# Shaping a nanobody against a Bacillus XRE family regulator

The binder covers a mostly helical surface near the N-terminus of its target, an XRE family transcriptional regulator from Bacillus. Charged side chains surround small hydrophobic ones there, with part of a later helix alongside. The binder is a 125-residue nanobody whose variable loops are CDR1, CDR2 and CDR3.

Target sequence: MAVKMTTEELDVKKAHNEATRERYLAYKEKHGVSNAAFAVRAGFSRGTIQNWLARKFDFSHQSLEHIQHYLGCIHDKLEDINS

Starting binder: QVQLVESGGGLVQAGGSLRLSCAASGRLSGIDLMGWFRQAPGKEREFVAAIFGAIDSTYYADSVKGRFTISRDNAKNTVYLQMNSLKPEDTAVYYCAAIELTSSVSPTRPIDFYWGQGTQVTVSS

A model of the two together, with the target as the first chain:
Amino acid sequence: MAVKMTTEELDVKKAHNEATRERYLAYKEKHGVSNAAFAVRAGFSRGTIQNWLARKFDFSHQSLEHIQHYLGCIHDKLEDINS
Amino acid sequence: QVQLVESGGGLVQAGGSLRLSCAASGRLSGIDLMGWFRQAPGKEREFVAAIFGAIDSTYYADSVKGRFTISRDNAKNTVYLQMNSLKPEDTAVYYCAAIELTSSVSPTRPIDFYWGQGTQVTVSS
Repeated sequence: MAVKMTTEELDVKKAHNEATRERYLAYKEKHGVSNAAFAVRAGFSRGTIQNWLARKFDFSHQSLEHIQHYLGCIHDKLEDINS
Repeated sequence: QVQLVESGGGLVQAGGSLRLSCAASGRLSGIDLMGWFRQAPGKEREFVAAIFGAIDSTYYADSVKGRFTISRDNAKNTVYLQMNSLKPEDTAVYYCAAIELTSSVSPTRPIDFYWGQGTQVTVSS
């Protein structure tokens, strides 16, 4: 990255990552999904998901939108089946 | 091209509550997340809370966690900040922010911020 982020941009990136971690962990608990199973569906390696949860790195906003899409999409399909 | 109008600020005693609103208008199709920042006199603007994505994921600064709740009404394009158990330390101008994430943009241009004019919150002891 050639351009340094502002303080506000860093705050939003941290907030986006933390919100997504919390949502993903809640999703895992509710549905019993392993990191490996989710990673395959979302296009990541299992190691990448594990390292992200351990806060070894933060995903880009685009990757977080991708992850949240899968979390919302799977949830909506389960709700539609029961309706 | 995005306009944000904050409301709901005012004077309140410590322990009280206020609800801030931020109404968004204009070209909203590229807005991925909304949030609140605040700036106290003599301090830098600091993050308060944000709400993200279609599943309304939220995140809060440690100083407000458990006391403030961010929510969104997509039908009204409005974000709310419910502030409970207010402390004098919460005194600040509160700014609404809308953040446009640019899909497939190079790493050198990560995001665009749109800011409201701010609303004053004053918490008396």

Nothing here was measured: all structures and binding effects are computed predictions. Numbering is sequential along each chain, and residues belong to the binder unless assigned to the target. Each variant is built on and compared with the template, the best design so far.

## F52L/I55E/P110Y

Would this variant hurt the binder's grip on the target?

Prediction: Yes, it would weaken binding.

In CDR2, Phe52 lies against target Ala15, His16 and Ala19, and the smaller leucine loses Ala15. Glu55 keeps isoleucine's contact with target Arg23 but loses Gln68, while Tyr110 in CDR3 only grazes the target. The binder shifts, costing framework contacts and Ser57's hydrogen bond to target Gln68. The starting design remains the template.

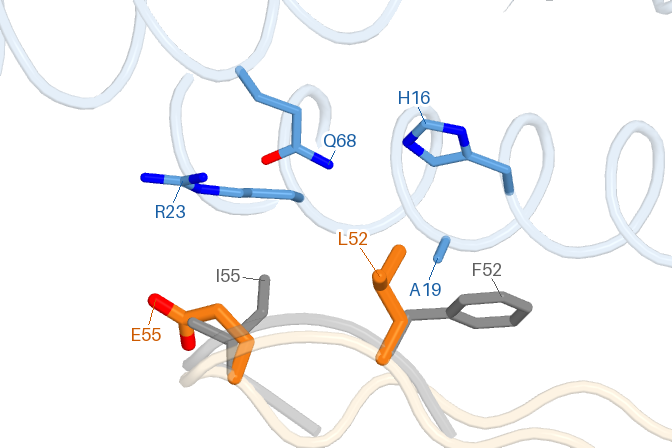
F52L and I55E near target His16, Ala19, Arg23 and Gln68, with the old binder laid onto the new pose (old side chains gray, new ones orange, target residues blue). In every panel, a dashed line is a polar contact in that particular model; the text counts only contacts that most of the models share.

## I55E/P107L/T108L/F113H

True or false: this variant binds less tightly than the template.

Prediction: True, it binds far less tightly.

No reliable binding position emerges, so only the old contacts offer clues. Phe113 in CDR3 covers target Glu8, Glu9 and Val12, and a more polar histidine may suit that spot poorly. Ile55's contacts and Thr108's hold on target Val3 are also at stake.

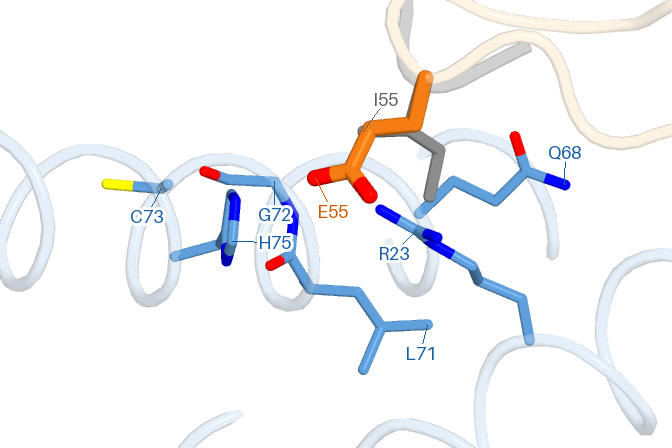
I55E, laid onto the earlier pose, near target Arg23 and Gln68.

## F52T/I55L/L101Y/S104T

If we introduce these mutations, should we expect the binder to improve?

Prediction: No, expect a steep decline.

The model cannot place this variant with confidence. Threonine removes the ring that Phe52 lays across the target helix, while tyrosine adds bulk and a hydroxyl where Leu101 meets target His61 and Glu65. Either could matter more than the conservative changes at 55 and 104.

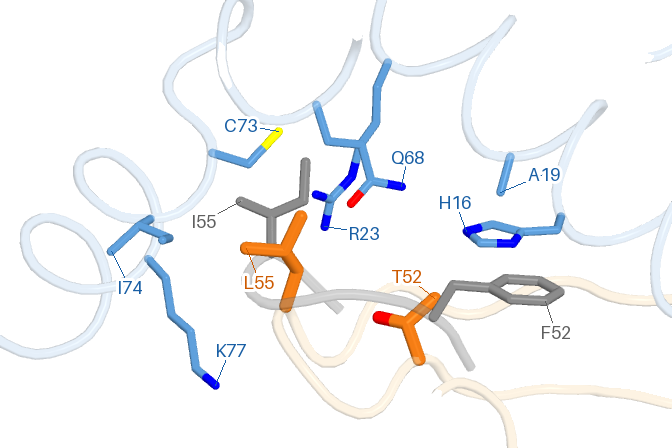
I55L and F52T near target His16, Ala19, Arg23 and Gln68.

## F52R/S104N/P110T

How does this variant fare against the target compared with the template?

Prediction: It fares much worse.

Again the binding position is uncertain. Ser104 and Pro110 only brush the target, so suspicion falls on Arg52, which brings a charge to the largely nonpolar patch around target Ala15 and Ala19.

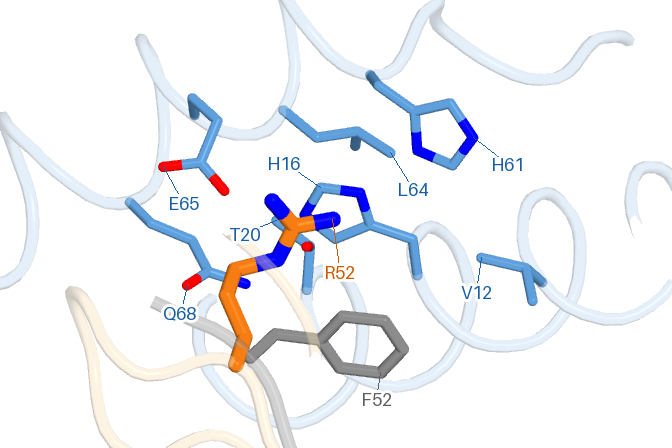
F52R, laid onto the earlier pose, near target Val12, His16 and Glu65.

## G53D/Y59G/S103V/P110L

Would these mutations loosen the binder's grip?

Prediction: Yes, they would weaken binding.

Tyr59 in CDR2 rests on target Ala15 and Glu18. Glycine gives up that cover and merely skims target Ala19. Val103 gains contact with target Gln62, while Asp53 and Leu110 make no lasting contact. Losing the aromatic ring plausibly outweighs the gain.

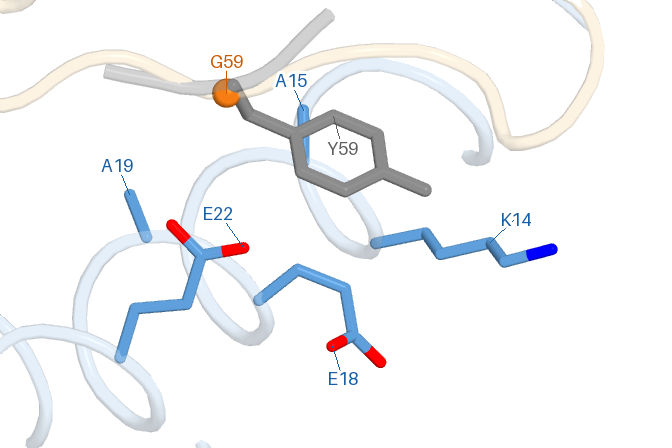
Y59G near target Ala15, Glu18 and Ala19.

## T102I/P107A/I111V/D112R

True or false: this variant binds less tightly than the template.

Prediction: False; it binds more tightly.

Of these CDR3 positions, only 111 touches the target, trading target Glu9 for His61. Pro110 now rests on target Glu9, and Arg109 forms a salt bridge with it and a hydrogen bond to the backbone of target Lys4. Ser57 loses its hydrogen bond to target Gln68. The benefit may come from a resettled loop, and D112R may also suit the acidic surface nearby. This variant becomes the template.

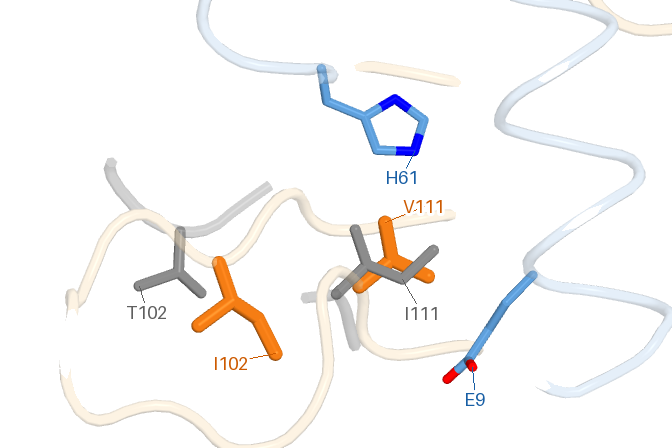
I111V and T102I with target Glu9 and His61.

## L101I/S103L/T108E

Should we expect an improvement from these mutations?

Prediction: No, expect no meaningful change.

Ile101 preserves leucine's contacts with target His61 and Glu65, and Glu108, like threonine, scarcely reaches target Val3. Leu103 adds contact with target Gln62, but the combination gains nothing overall, so the template stays.

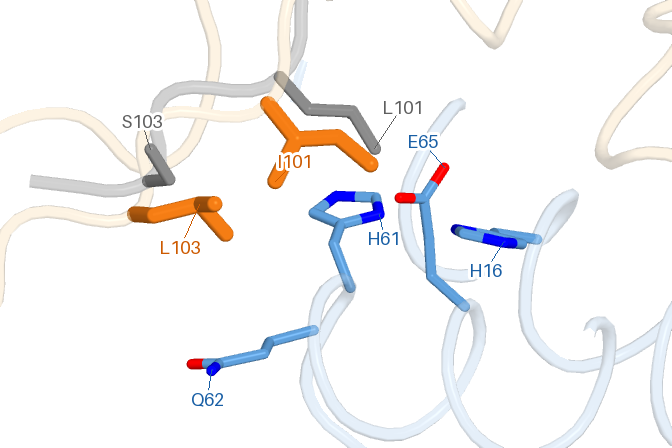
L101I and S103L near target His61, Gln62 and Glu65.

## L33W/Y59R/L101F/T108A

How does this variant compare with the template?

Prediction: It fares far worse.

No dependable pose is found. Arginine replaces the Tyr59 ring on target Ala15 and Glu18, and tryptophan may crowd CDR1, where Leu33 sits just off target Val12 and His16. Their effects cannot be separated from those of the CDR3 mutations.

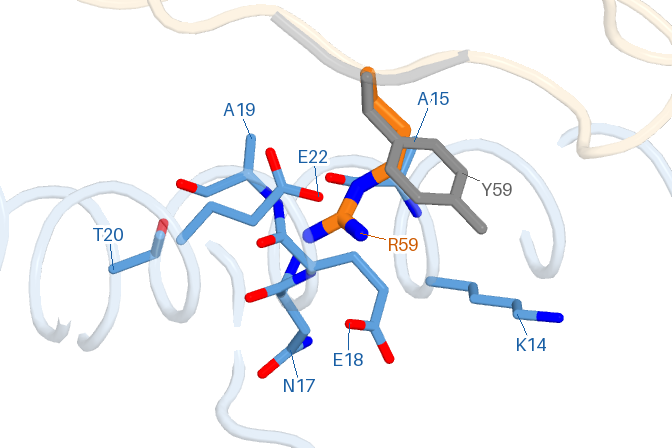
Y59R, laid onto the earlier pose, near target Lys14, Ala15 and Glu18.

## D32E/F52W/I55F/Y59R

Would this variant hurt the binder's grip?

Prediction: Yes, it would weaken binding greatly.

The model settles on no trustworthy placement. Glu32 retains a negative charge at a position near target Glu65, and Trp52 and Phe55 enlarge side chains already against the helix. Y59R appears in another steep decline, suggesting that a possible salt bridge with target Glu18 is a poor substitute for the ring.

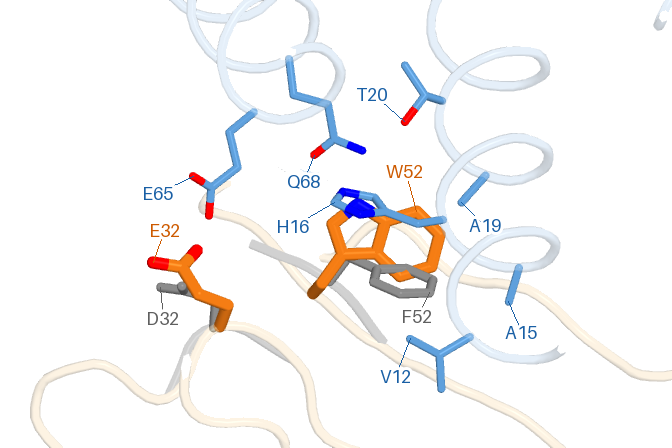
F52W and D32E, laid onto the earlier pose, near target His16, Ala19 and Glu65.

## A54F/T58G/T108G/V111I

True or false: this variant binds less tightly than the template.

Prediction: True, it binds less tightly.

Phe54 reaches target Gln68 and Ile111 keeps valine's contact with target His61, while the glycines give up light contacts. The binder shifts: CDR3 gains some packing, but Ile99 leaves target Val12 and Leu101 leaves target Glu65. New contacts apparently do not repay the disturbance, and the template is kept.

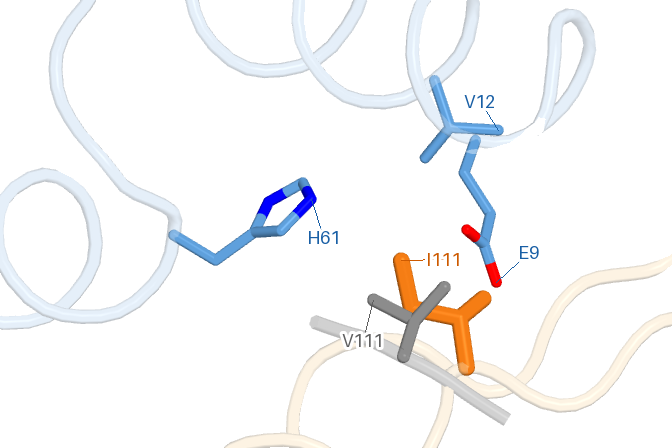
V111I near target Glu9, Val12 and His61.

## F52Y/I55L/I99V/L101F

If we make these mutations, should the binder improve?

Prediction: No, expect about the same binding.

Tyr52 keeps target His16 and trades the alanines for Gln68. Leu55 and Val99 preserve contacts with target Arg23 and Val12 respectively, and Phe101 adds target His16 to His61 and Glu65. I55L and L101F are therefore tolerable here, despite appearing in earlier declines. The template is unchanged.

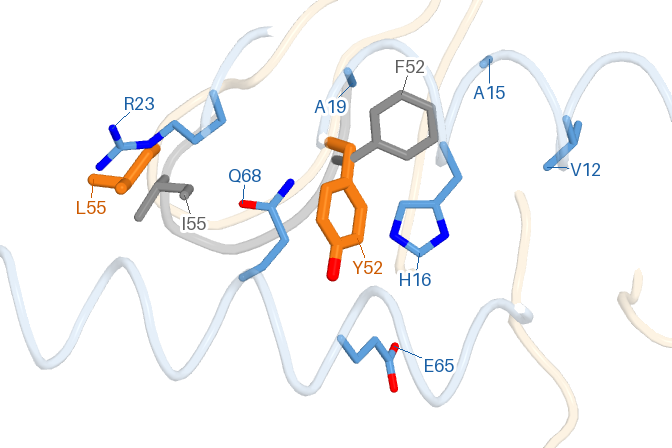
F52Y and I55L near target His16, Ala19, Arg23 and Gln68.

## I55G/S103L/V105P/V111Y

How does this variant fare beside the template?

Prediction: It fares better.

Where Val111 meets only target His61, tyrosine also spans Glu9, Val12 and Lys13, bridging the helices. Leu103 reaches target Gln62, Leu101 and Pro110 gain packing, and the Ile102 backbone hydrogen-bonds to target His61. Gly55 gives up target Arg23, and Pro105 makes no stable contact. The tyrosine's broad cover is a likely contributor, though it is not tested alone. This variant becomes the template.

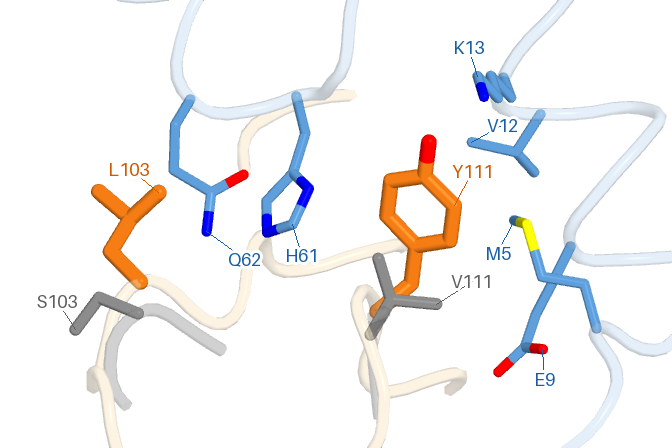
V111Y and S103L near target Glu9, Val12, Lys13, His61 and Gln62.

## D56G/L101I/T108E

Would these mutations hurt the binder's grip?

Prediction: Yes, they would weaken it.

Leu101 touches target His16, His61 and Glu65, whereas Ile101 here retains only His61. Glu108 just brushes target Val3. Position 56 stays off the target, though glycine could loosen CDR2. Since L101I and T108E appeared earlier in a neutral variant, D56G or the changed surroundings may be responsible.

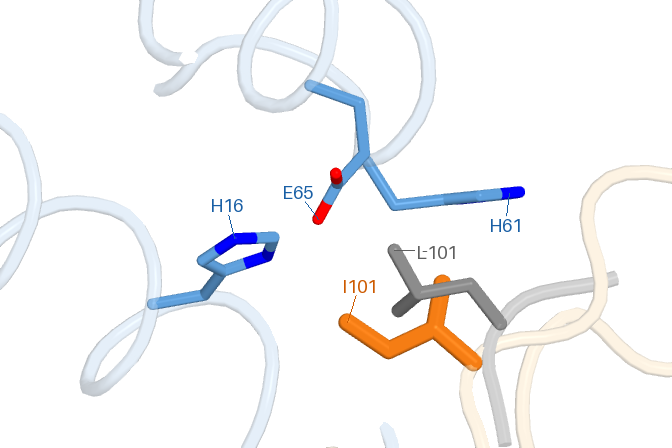
L101I near target His16, His61 and Glu65.

## D56G/L101N/Y111I/F113Y

True or false: this variant binds less tightly than the template.

Prediction: True, and by a wide margin.

No convincing pose remains. Asparagine makes position 101 polar, isoleucine removes the bridging ring at 111, and Tyr113 adds a hydroxyl where phenylalanine covers target Glu8, Glu9 and Val12. With D56G also present, no single cause can be identified.

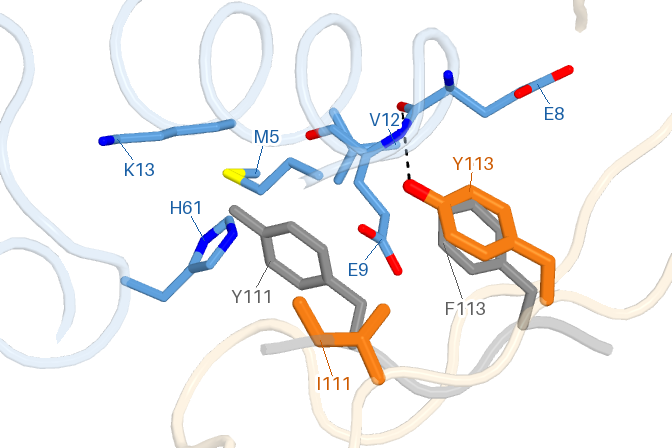
F113Y and Y111I near target Glu8, Glu9, Val12, Lys13 and His61.

## G55P/L101I/S104D

Should we expect these mutations to improve the binder?

Prediction: Yes, improvement is expected.

Unlike glycine, Pro55 rests against target Arg23 and hydrogen-bonds to it through the backbone, perhaps because proline stiffens CDR2 in a suitable shape. This time Ile101 keeps target His16, His61 and Glu65, so its fit seems to depend on context. Asp104 makes no lasting contact, and Tyr111 gains a hydrogen bond to target His16. This variant becomes the template.

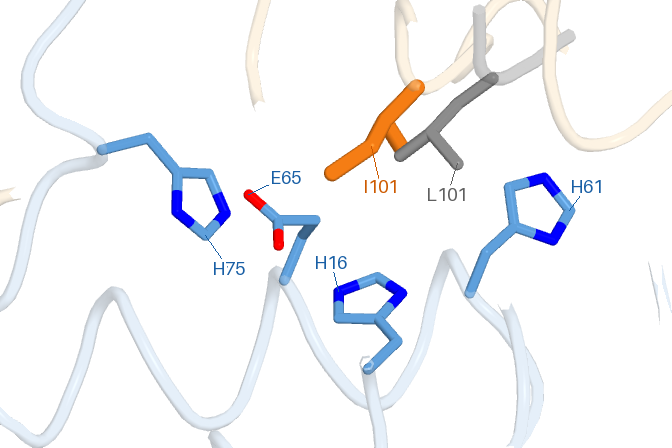
L101I beside target His16, His61 and Glu65.

## S29I/G30N/A50G

How does this variant perform relative to the template?

Prediction: It fares worse.

In CDR1, Ile29 and Asn30 make new contacts with target Glu79 and Lys77 respectively. Gly50 loses alanine's light touch on target Ala15, and Tyr111 loses its hydrogen bond to target His16. Gains at the edge seem not to offset losses at the centre, and the template stays.

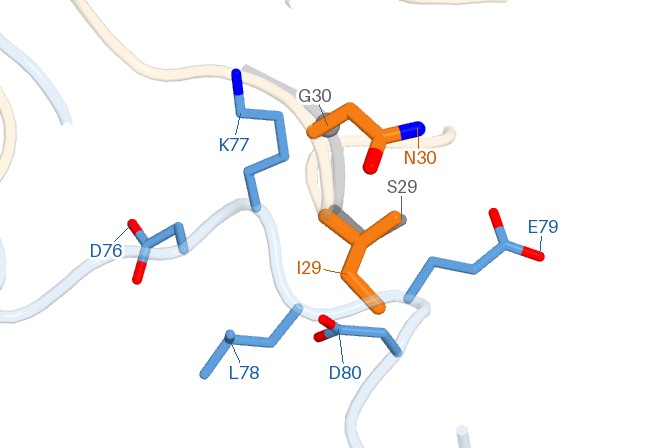
S29I and G30N near target Lys77 and Glu79.

## G53L/A54K/I101L

Would this variant hurt the binder's grip?

Prediction: No, binding should hold steady.

Leu53 loses glycine's backbone hydrogen bond to target Arg23, and Lys54 stays off the target. Leu101 keeps target His16 and Glu65 but drops His61. Tyr111's hydrogen bond and Ser57's packing also disappear, perhaps balanced by Phe47 reaching target Ala15 and the Pro110 backbone bonding to target His61. The template is retained.

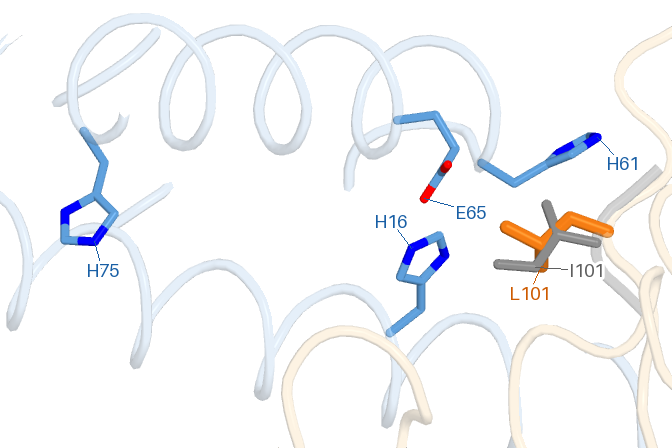
I101L near target His16, His61 and Glu65.

## The resulting design

The best design is the G55P/L101I/S104D variant. It carries I55P/L101I/T102I/S103L/S104D/V105P/P107A/I111Y/D112R relative to the start and is predicted to bind far better, with a confidently modelled interface.

Final binder: QVQLVESGGGLVQAGGSLRLSCAASGRLSGIDLMGWFRQAPGKEREFVAAIFGAPDSTYYADSVKGRFTISRDNAKNTVYLQMNSLKPEDTAVYYCAAIEIILDPSATRPYRFYWGQGTQVTVSS

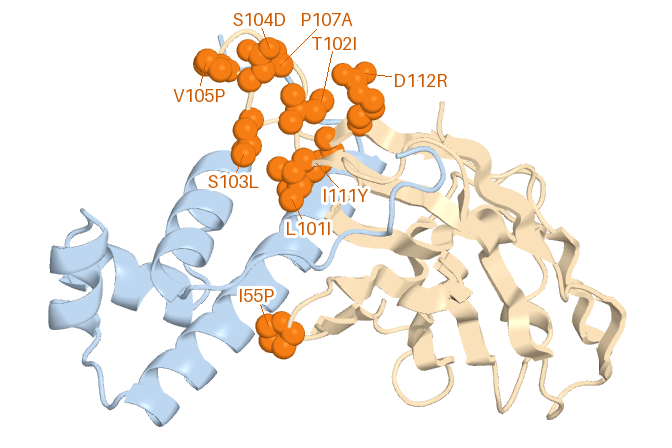
The whole final complex, with the target pale blue, the binder pale orange and side chains that differ from the start as orange spheres.

## What this target wants

The predictions favor aromatic cover along the target's first helix: Phe113 on Glu8, Glu9 and Val12, Phe52 on Ala15, His16 and Ala19, and Tyr59 on Ala15 and Glu18. Between the helices they favor Tyr111 and a hydrophobic residue at 101, usually leucine or isoleucine, with Leu103 on target Gln62 and Glu65.

Around this core, the favored design pairs Arg45 with target Glu8 and Arg109 with target Glu9. Framework Phe37, Phe47 and Trp115 cover target Glu8 and Asp11, while the backbone at Gly53 and Pro55 holds target Arg23.

Because mutations always come in groups, the cautions are inferences. The predictions disfavor replacing Phe52 with anything tried except tyrosine, replacing Tyr59 or Phe113, putting asparagine or tyrosine at 101, and adding peripheral contacts at the expense of the central ones.